A nanobody against HxsD, change by change

The surface our binder covers joins a short helix, a loop and a strand near the start of the target chain with one face of a later helix. The target is HxsD, a His-Xaa-Ser system protein from Burkholderiales, or possibly one domain of it. Every structure and binding outcome here comes from computation, and none has been measured.

The target sequence: MTTTVRPLLSGNIRKGSMPEIRFDSTLYSADTIKRALYRMSDRLSADIQTGDGCFICTLHFLPGKSPESIAYDVANFRKEVLDQDLREKIRTETESVRNLILAHAFSKTGLIADEQVSAH

The starting nanobody, 122 residues long: QVQLQESGGGLVQPGGSLTLSCAASGYTYDIETNGWFRQAPGKENEGVAAILTGDGRPTYADSVKGRFTISRDNAKDTVYLRMNSLKPEDTAIYYCASAPYWIFNSRLYLYWGQGTQVTVSS

The two are predicted to dock like this:
């Protein structure tokens, strides 16, 4: 396998110089992506931009990592985003049920939830 | 786990045309970028064109823009480089490459073919 230094694709050369991964911003939250980046912070970091209905993550790695090691880390980052998305949805659904239970309990005791104890 | 095989190279006169093919096999469903690179004698590897598998968006080097067209047949896992108006400066070994992310920097492509020679000479 021959790896050769530095071909430059013309046009917007800065785009595509480091790996980019996109996440649909209607399916994922920025917080989900940030939580996944935190969990991966020993292996990579990212700049996050928005565009085209996506969060665009430009990934940065330690110098000298092989393409195979980078691909492995990218695959794990995708998995971590999915994991954090699931965790957030479960947390949100659990909090919503809890808040409904609390609101119901408060209405039966005559308490008025004027402070909107429903946290979300 | 992805193997790439180029074909379609050869000798052609200036102004002529060639179409290169890159057939992929193995676990290709993670691939997000396919690229063509070339290396002429005594020169460094140069990016030629890249295509994103999802939306088919191409990117071209300035030196080939308007003359070369990259395309992909998803059913065949095959990437094409149609080269028109060939010049002697296009003489090189052409390599196809792929990666499981959006990338155009050759150092970060994961899978590489063995190359196919294109010679443009009168």
């Amino acid at each position: 396998m021959t790896t050769t230094v530095r071909p430059l694709l013309s046009g917007n050369i800065r785009k595509g110089s480091m790996p980019e991964i996109r996440f649909d911003s209607t399916l994922y939250s920025a917080d989900t992506i940030k939580r996944a980046l935190y969990r991966m912070s020993d292996r990579l970091s990212a700049d996050i931009q928005t565009g085209d209905g996506c969060f665009i993550c430009t990934l940065h790695f330690l110098p000298g990592k092989s393409p195979e090691s980078i691909a492995y880390d990218v695959a794990n980052f995708r998995k971590e985003v999915l994991d954090q998305d699931l965790r957030e949805k479960i947390r949100t659904e659990t909090e919503s049920v809890r808040n409904l239970i609390l609101a119901h309990a408060f209405s039966k005791t005559g308490l008025i939830a004027d402070e909107q104890v429903s946290a979300h | 786990q992805v193997q790439l095989q180029e074909s379609g190279g050869g000798l052609v006169q200036p102004g002529g045309s060639l179409t290169l093919s890159c057939a992929a096999s193995g676990y290709t469903y993670d691939i997000e970028t396919n690229g063509w690179f070339r290396q002429a004698p005594g020169k460094e590897n140069e990016g030629v064109a890249a295509i994103l598998t999802g939306d088919g968006r191409p990117t071209y080097a300035d030196s080939v823009k308007g003359r070369f067209t990259i395309s992909r047949d998803n059913a065949k896992d095959t990437v094409y480089l149609r080269m028109n108006s060939l010049k002697p400066e296009d003489t090189a070994i052409y390599y196809c490459a792929s990666a499981p992310y959006w990338i155009f920097n050759s150092r970060l492509y994961l899978y590489w073919g063995q190359g196919t020679q294109v010679t443009v000479s009168s």

Numbering runs sequentially along each chain, without an antibody scheme. At the outset, the binder's CDR3 loop makes most of the contacts, reaching target residues 15 to 22 and the helix from Pro67 to Arg78. A script picks each change and applies it to the best design so far, the current lead.

1. We begin in the binder's CDR1 with Thr33 to Ser, and predicted binding goes up. Neither residue has a steady contact with the target, but the pose shifts. Binder Glu32 now rests against target Arg78, and binder Asp55 forms a salt bridge with target Arg22. Removing a methyl group may help indirectly, by letting the loops settle differently. This design becomes the current lead.

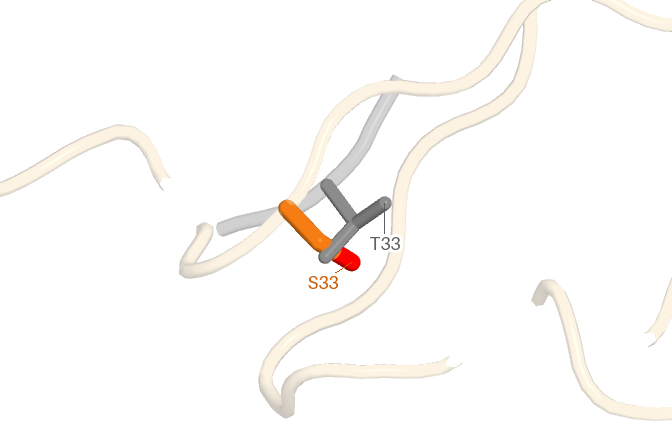
Thr33 to Ser, with the old side chain gray and the new one orange; target residues, blue in these close-ups, are too distant to appear here. Here and below, any dashes link polar atoms that lie close in one sampled model; the discussion ignores those that don't recur across predictions.

2. For Tyr101 to Ser, in CDR3, our calculations indicate that complex formation is strongly disfavored. The tyrosine lies against target Pro19, Ile70, Ala71 and Val74, a nonpolar patch where loop meets helix. With serine, the model cannot place the binder reliably, probably because so small and polar a residue leaves that patch uncovered. We keep the tyrosine.

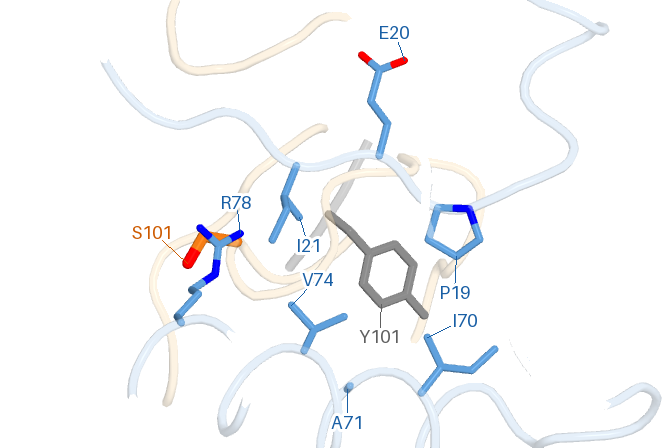
Tyr101 to Ser, laid onto the earlier pose, with target Pro19, Ile70, Ala71 and Val74.

3. Next we model Tyr109 to Arg, also in CDR3, and it appears to impair binding severely. The tyrosine only grazes target Pro67, yet the variant has no dependable pose. So light a contact does not explain the loss, and the ring may instead support the binder's own loop. The current lead stands.

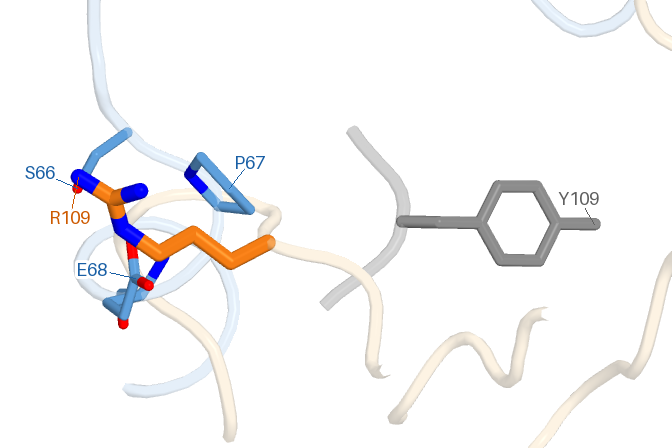
Tyr109 to Arg, laid onto the earlier pose, near target Ser66, Pro67 and Glu68.

4. Changing the neighboring Leu110 to Phe makes the nanobody a much poorer binder in the prediction. Leucine sits against target Pro67 and Glu68, at the start of the later helix, while phenylalanine gives no convincing complex. Both are hydrophobic, so the rigid, larger ring is plausibly the wrong shape for this spot. Leucine stays.

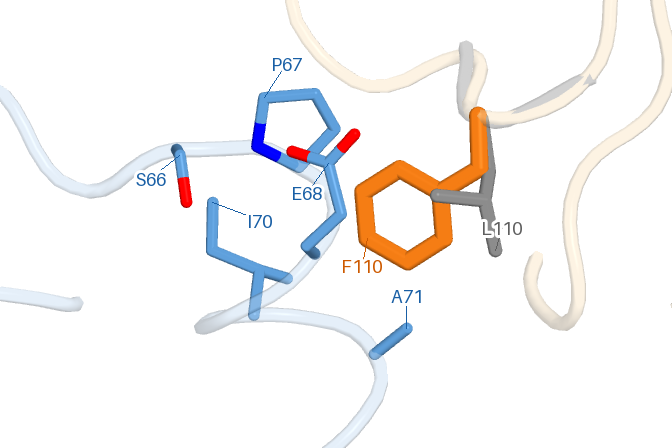
Leu110 to Phe, laid onto the earlier pose, with target Pro67, Glu68 and Ala71.

5. The Ile103 to Val variant, in CDR3, is expected to bind more strongly than the current lead. Isoleucine presses on target Ser17, Met18 and Pro19, whereas valine only brushes Gly16, Met18 and Pro19. Its neighbors gain, however: binder Trp102 reaches target Lys15 and Gly16, and binder Asn105 hydrogen-bonds to the backbone of target Ser17. The shorter side chain may let the two loops fit together better. We carry Val103 forward with Ser33.

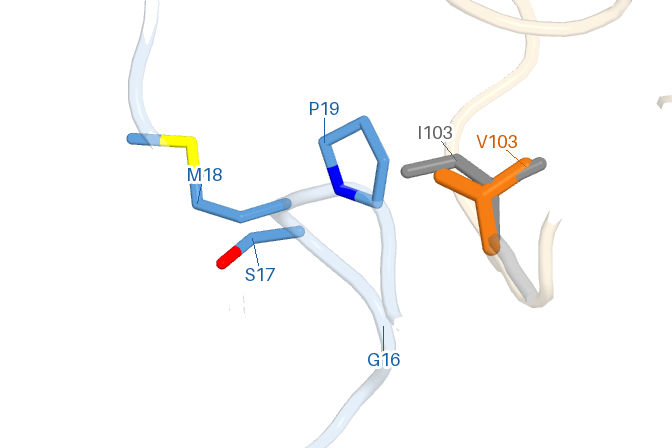
Ile103 to Val, beside target Gly16, Ser17, Met18 and Pro19.

6. Placed in the new lead, Tyr109 to Val seems highly unfavorable to predicted binding. Again the tyrosine gives up only a glancing contact with target Pro67, and again no reliable pose emerges. Valine is uncharged, so arginine's charge cannot be the whole story at this position. We set the change aside.

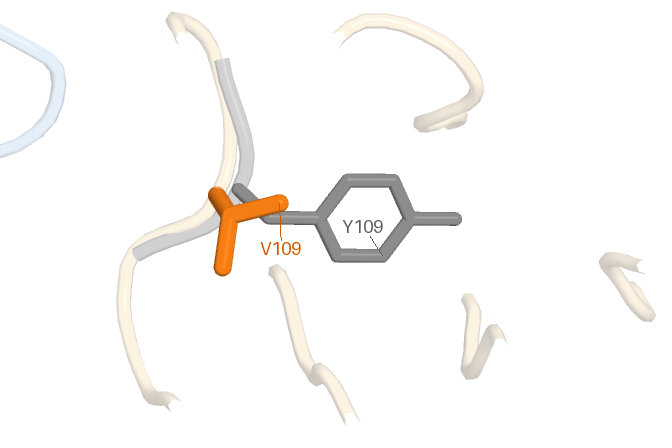
Tyr109 to Val, laid onto the earlier pose, with no target residue close enough to draw.

7. Tyr109 to Arg comes up again, now alongside Val103, and computed binding falls sharply. The faint touch on target Pro67 gives way to a complex the model cannot settle. The result therefore holds in both backgrounds, consistent with a structural role for the tyrosine, which we retain.

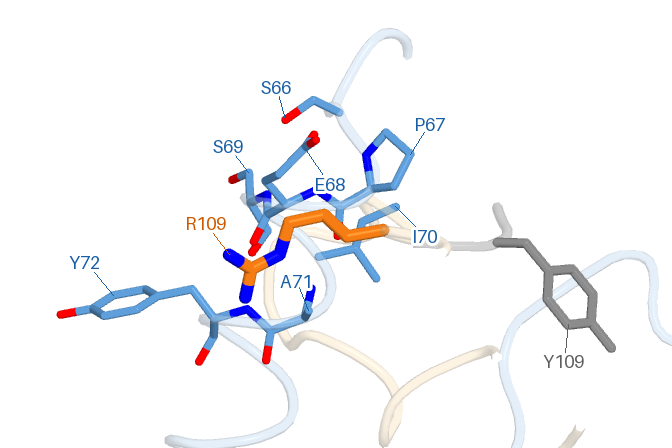
Tyr109 to Arg, laid onto the earlier pose, beside target residues Ser66 through Tyr72.

8. With Trp102 to Leu, in CDR3, the calculations strongly disfavor the complex. Tryptophan covers target Lys15, Gly16 and Glu20 and pairs its backbone with that of Glu20. Leucine keeps the pairing but lies against Glu20 and Arg22, and binder Phe104 loses its backbone hydrogen bond to target Gly16. The broad indole may help hold this stretch of CDR3 against the target loop. The current lead is unchanged.

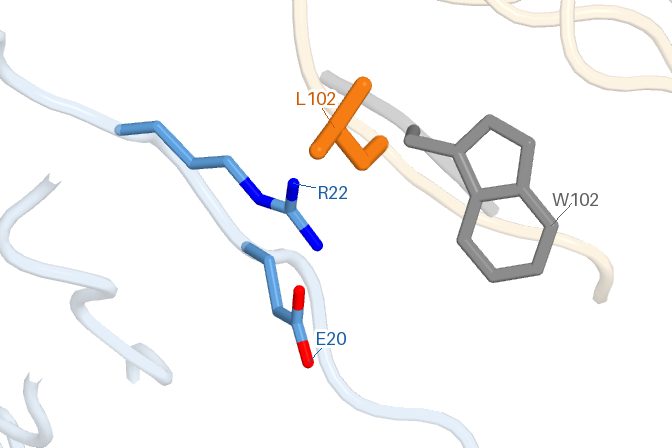
Trp102 to Leu, with the old binder laid onto the new pose, near target Glu20 and Arg22.

9. Here we model Phe104 to His, further along CDR3, and it appears to weaken binding. Phenylalanine lies on target Gly16, and their backbones are hydrogen-bonded. In a shifted pose, histidine contacts target Ile13, Arg14 and Ser17, with backbone hydrogen bonds involving Ile13 and Ser17.

Binder Phe37, Asn45 and Leu52 pick up contacts, but Trp102 leaves target Lys15 and Gly16, and Asn105 loses its bond to target Ser17. The more polar ring seems to favor a different, poorer arrangement, so we keep phenylalanine.

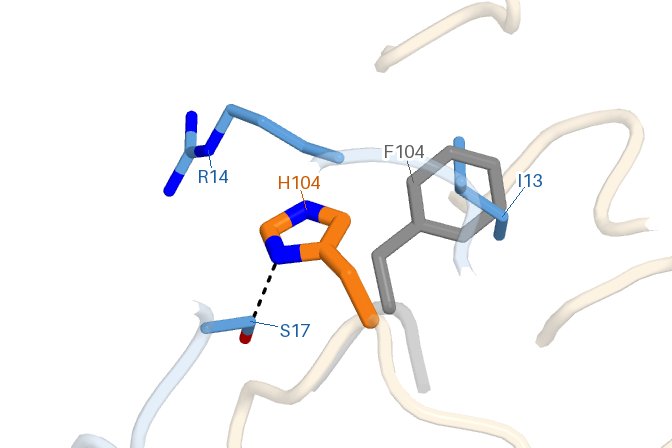
Phe104 to His, with the old binder laid onto the new pose, near target Ile13, Arg14 and Ser17.

10. Back in CDR1, Glu32 to Trp leaves the nanobody binding about as well as before, by prediction. Glutamate forms a salt bridge with target Arg78, while tryptophan lies against both Arg78 and Arg22. Aromatic rings often sit well against arginine, which may offset losing the bridge and binder Trp102's contacts with target Lys15 and Gly16. With no clear gain, Glu32 stays.

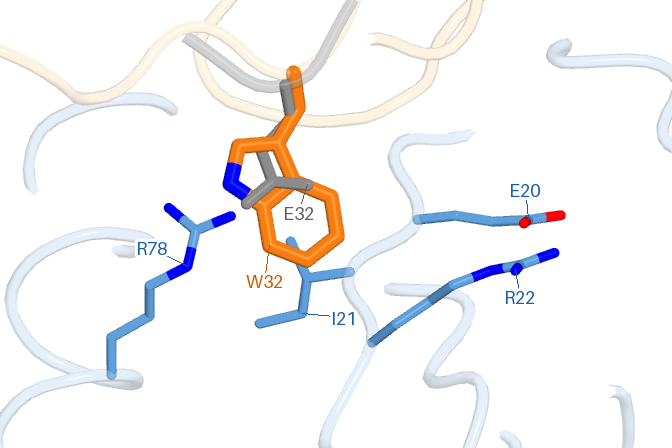
Glu32 to Trp, with target Glu20, Arg22 and Arg78.

11. The Arg57 to Glu variant, in CDR2, is expected to bind more weakly than the current lead. Arginine sits near the like charge of target Arg22, but it also forms a salt bridge with target Asp52. Glutamate finds no lasting partner, and the pose shifts. The bridge apparently outweighs the repulsion, and we keep arginine.

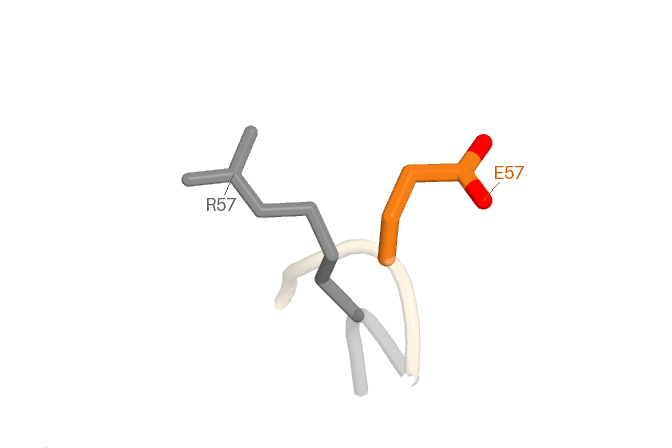
Arg57 to Glu, with the old binder laid onto the new pose and no target residue close enough to draw.

12. In the model, Leu110 to Gly seems very unfavorable to binding. Glycine has no side chain to lay against target Pro67 and Glu68, and the binder's position becomes uncertain. Lost packing and a looser backbone could both contribute. The change is dropped.

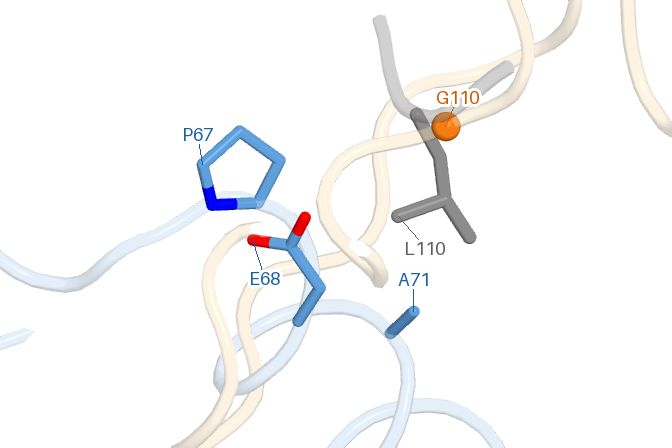
Leu110 to Gly, laid onto the earlier pose, with target Pro67, Glu68 and Ala71.

13. For Phe104 to Ile, predicted binding heads steeply downward. The pose shifts, and the contact and backbone bond with target Gly16 give way to a slight touch on Arg14. Binder Asn105 also loses its bond to target Ser17. Since histidine costs less, a flat ring may matter more here than hydrophobicity alone. Phenylalanine remains.

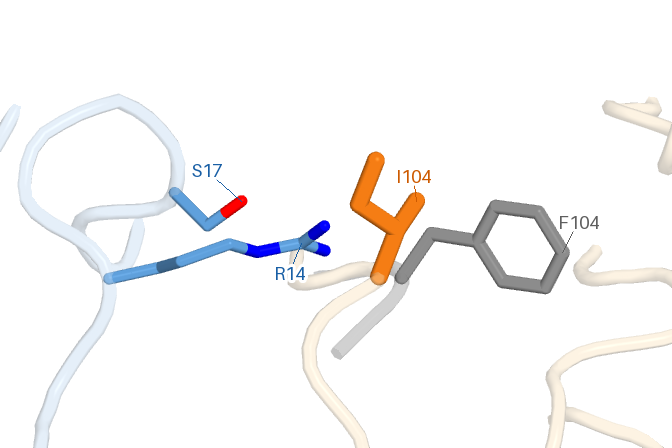
Phe104 to Ile, with the old binder laid onto the new pose, near target Arg14 and Ser17.

14. Our calculations indicate that Tyr101 to Arg works heavily against complex formation. No trustworthy pose replaces the tyrosine's fit against target Pro19, Ile70, Ala71 and Val74. Arginine is large, but it would bring a charge onto a nonpolar patch, so bulk alone seems insufficient. The current lead stands.

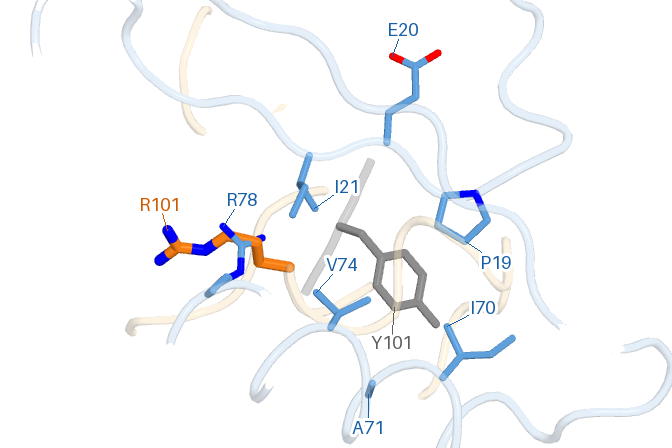
Tyr101 to Arg, laid onto the earlier pose, with target Pro19, Ile70, Ala71 and Val74.

15. When we model Leu110 to Ile, binding appears to suffer. The isomer keeps the contact with target Pro67 but trades Glu68 for Ala71. The loss is milder than with phenylalanine or glycine, suggesting that size matters and that even the position of the branch counts. We stay with leucine.

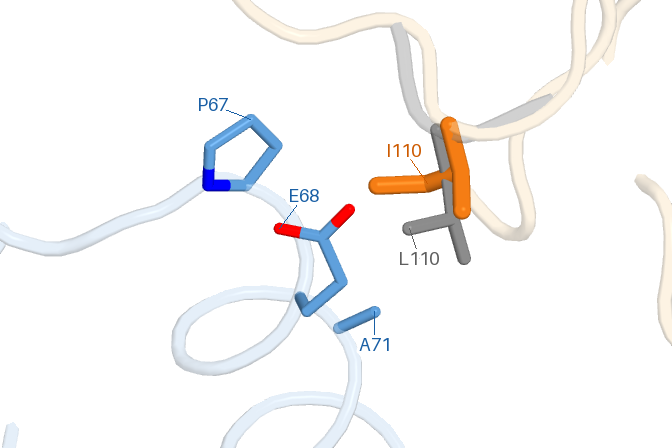
Leu110 to Ile, beside target Pro67, Glu68 and Ala71.

16. Tyr101 to Asn makes the nanobody bind far worse in the prediction. The ring's contacts with target Pro19, Ile70, Ala71 and Val74 give way to an unresolved pose. Like serine and arginine, asparagine probably lacks the broad nonpolar face this patch suits. Tyrosine is kept.

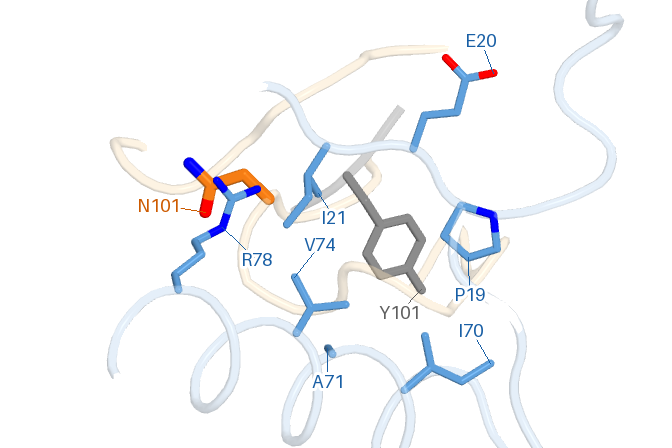
Tyr101 to Asn, laid onto the earlier pose, with target Pro19, Ile70, Ala71 and Val74.

17. The Gly54 to Ser variant, in CDR2, is expected to bind more strongly than the current lead. Glycine has no steady target contact. Serine just reaches target Arg22, and binder Leu52 now rests on that arginine too. Serine restricts the backbone more than glycine does, which may steady CDR2 there. This design becomes the current lead.

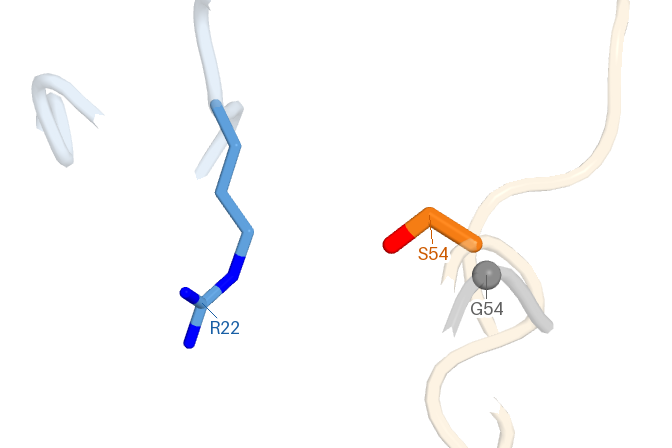
Gly54 to Ser, beside target Arg22.

18. Pro100 to Arg, in CDR3, seems deeply unfavorable to modeled binding. Proline sits against target Ala71, and its backbone accepts a hydrogen bond from target Arg78. With arginine, no credible pose is found. A long, charged side chain may crowd the helix, and the loop may miss proline's rigidity. We keep proline.

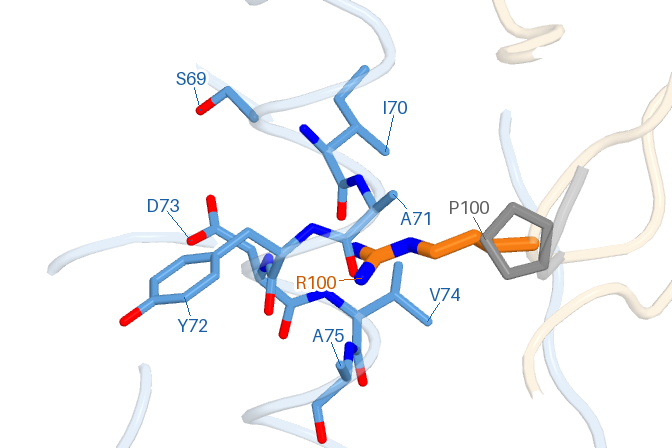
Pro100 to Arg, laid onto the earlier pose, along the target helix around Ala71, Val74 and Ala75.

The best design overall is design 17, which combines Thr33 to Ser, Ile103 to Val and Gly54 to Ser. It is predicted to bind far better than the starting nanobody, with a confidently modeled interface.

Its sequence: QVQLQESGGGLVQPGGSLTLSCAASGYTYDIESNGWFRQAPGKENEGVAAILTSDGRPTYADSVKGRFTISRDNAKDTVYLRMNSLKPEDTAIYYCASAPYWVFNSRLYLYWGQGTQVTVSS

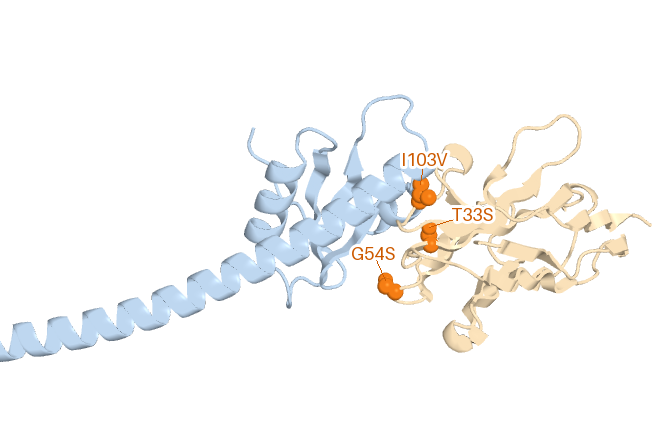
The final complex, with the target pale blue, the binder pale orange and the side chains that differ from the start as orange spheres.

So what does this target want? The predictions favor an interface carried by CDR3: rigid Pro100 against the target helix, aromatic Tyr101 on the nonpolar patch of Pro19, Ile70, Ala71 and Val74, and leucine at 110 against target Pro67 and Glu68. They favor the large rings of binder Trp102 and Phe104, whose backbones bond to target Glu20 and Gly16, with the smaller valine between them.

Around that core, they favor a positive charge at binder position 57 for target Asp52 and serines at binder positions 33 and 54. Either glutamate or tryptophan serves at position 32, facing target Arg78. They argue against polar or charged replacements for Tyr101, smaller side chains at 102 and 104, arginine at 100 and reshaping Leu110. They also argue against swapping Tyr109 for arginine or valine, however little it touches the target.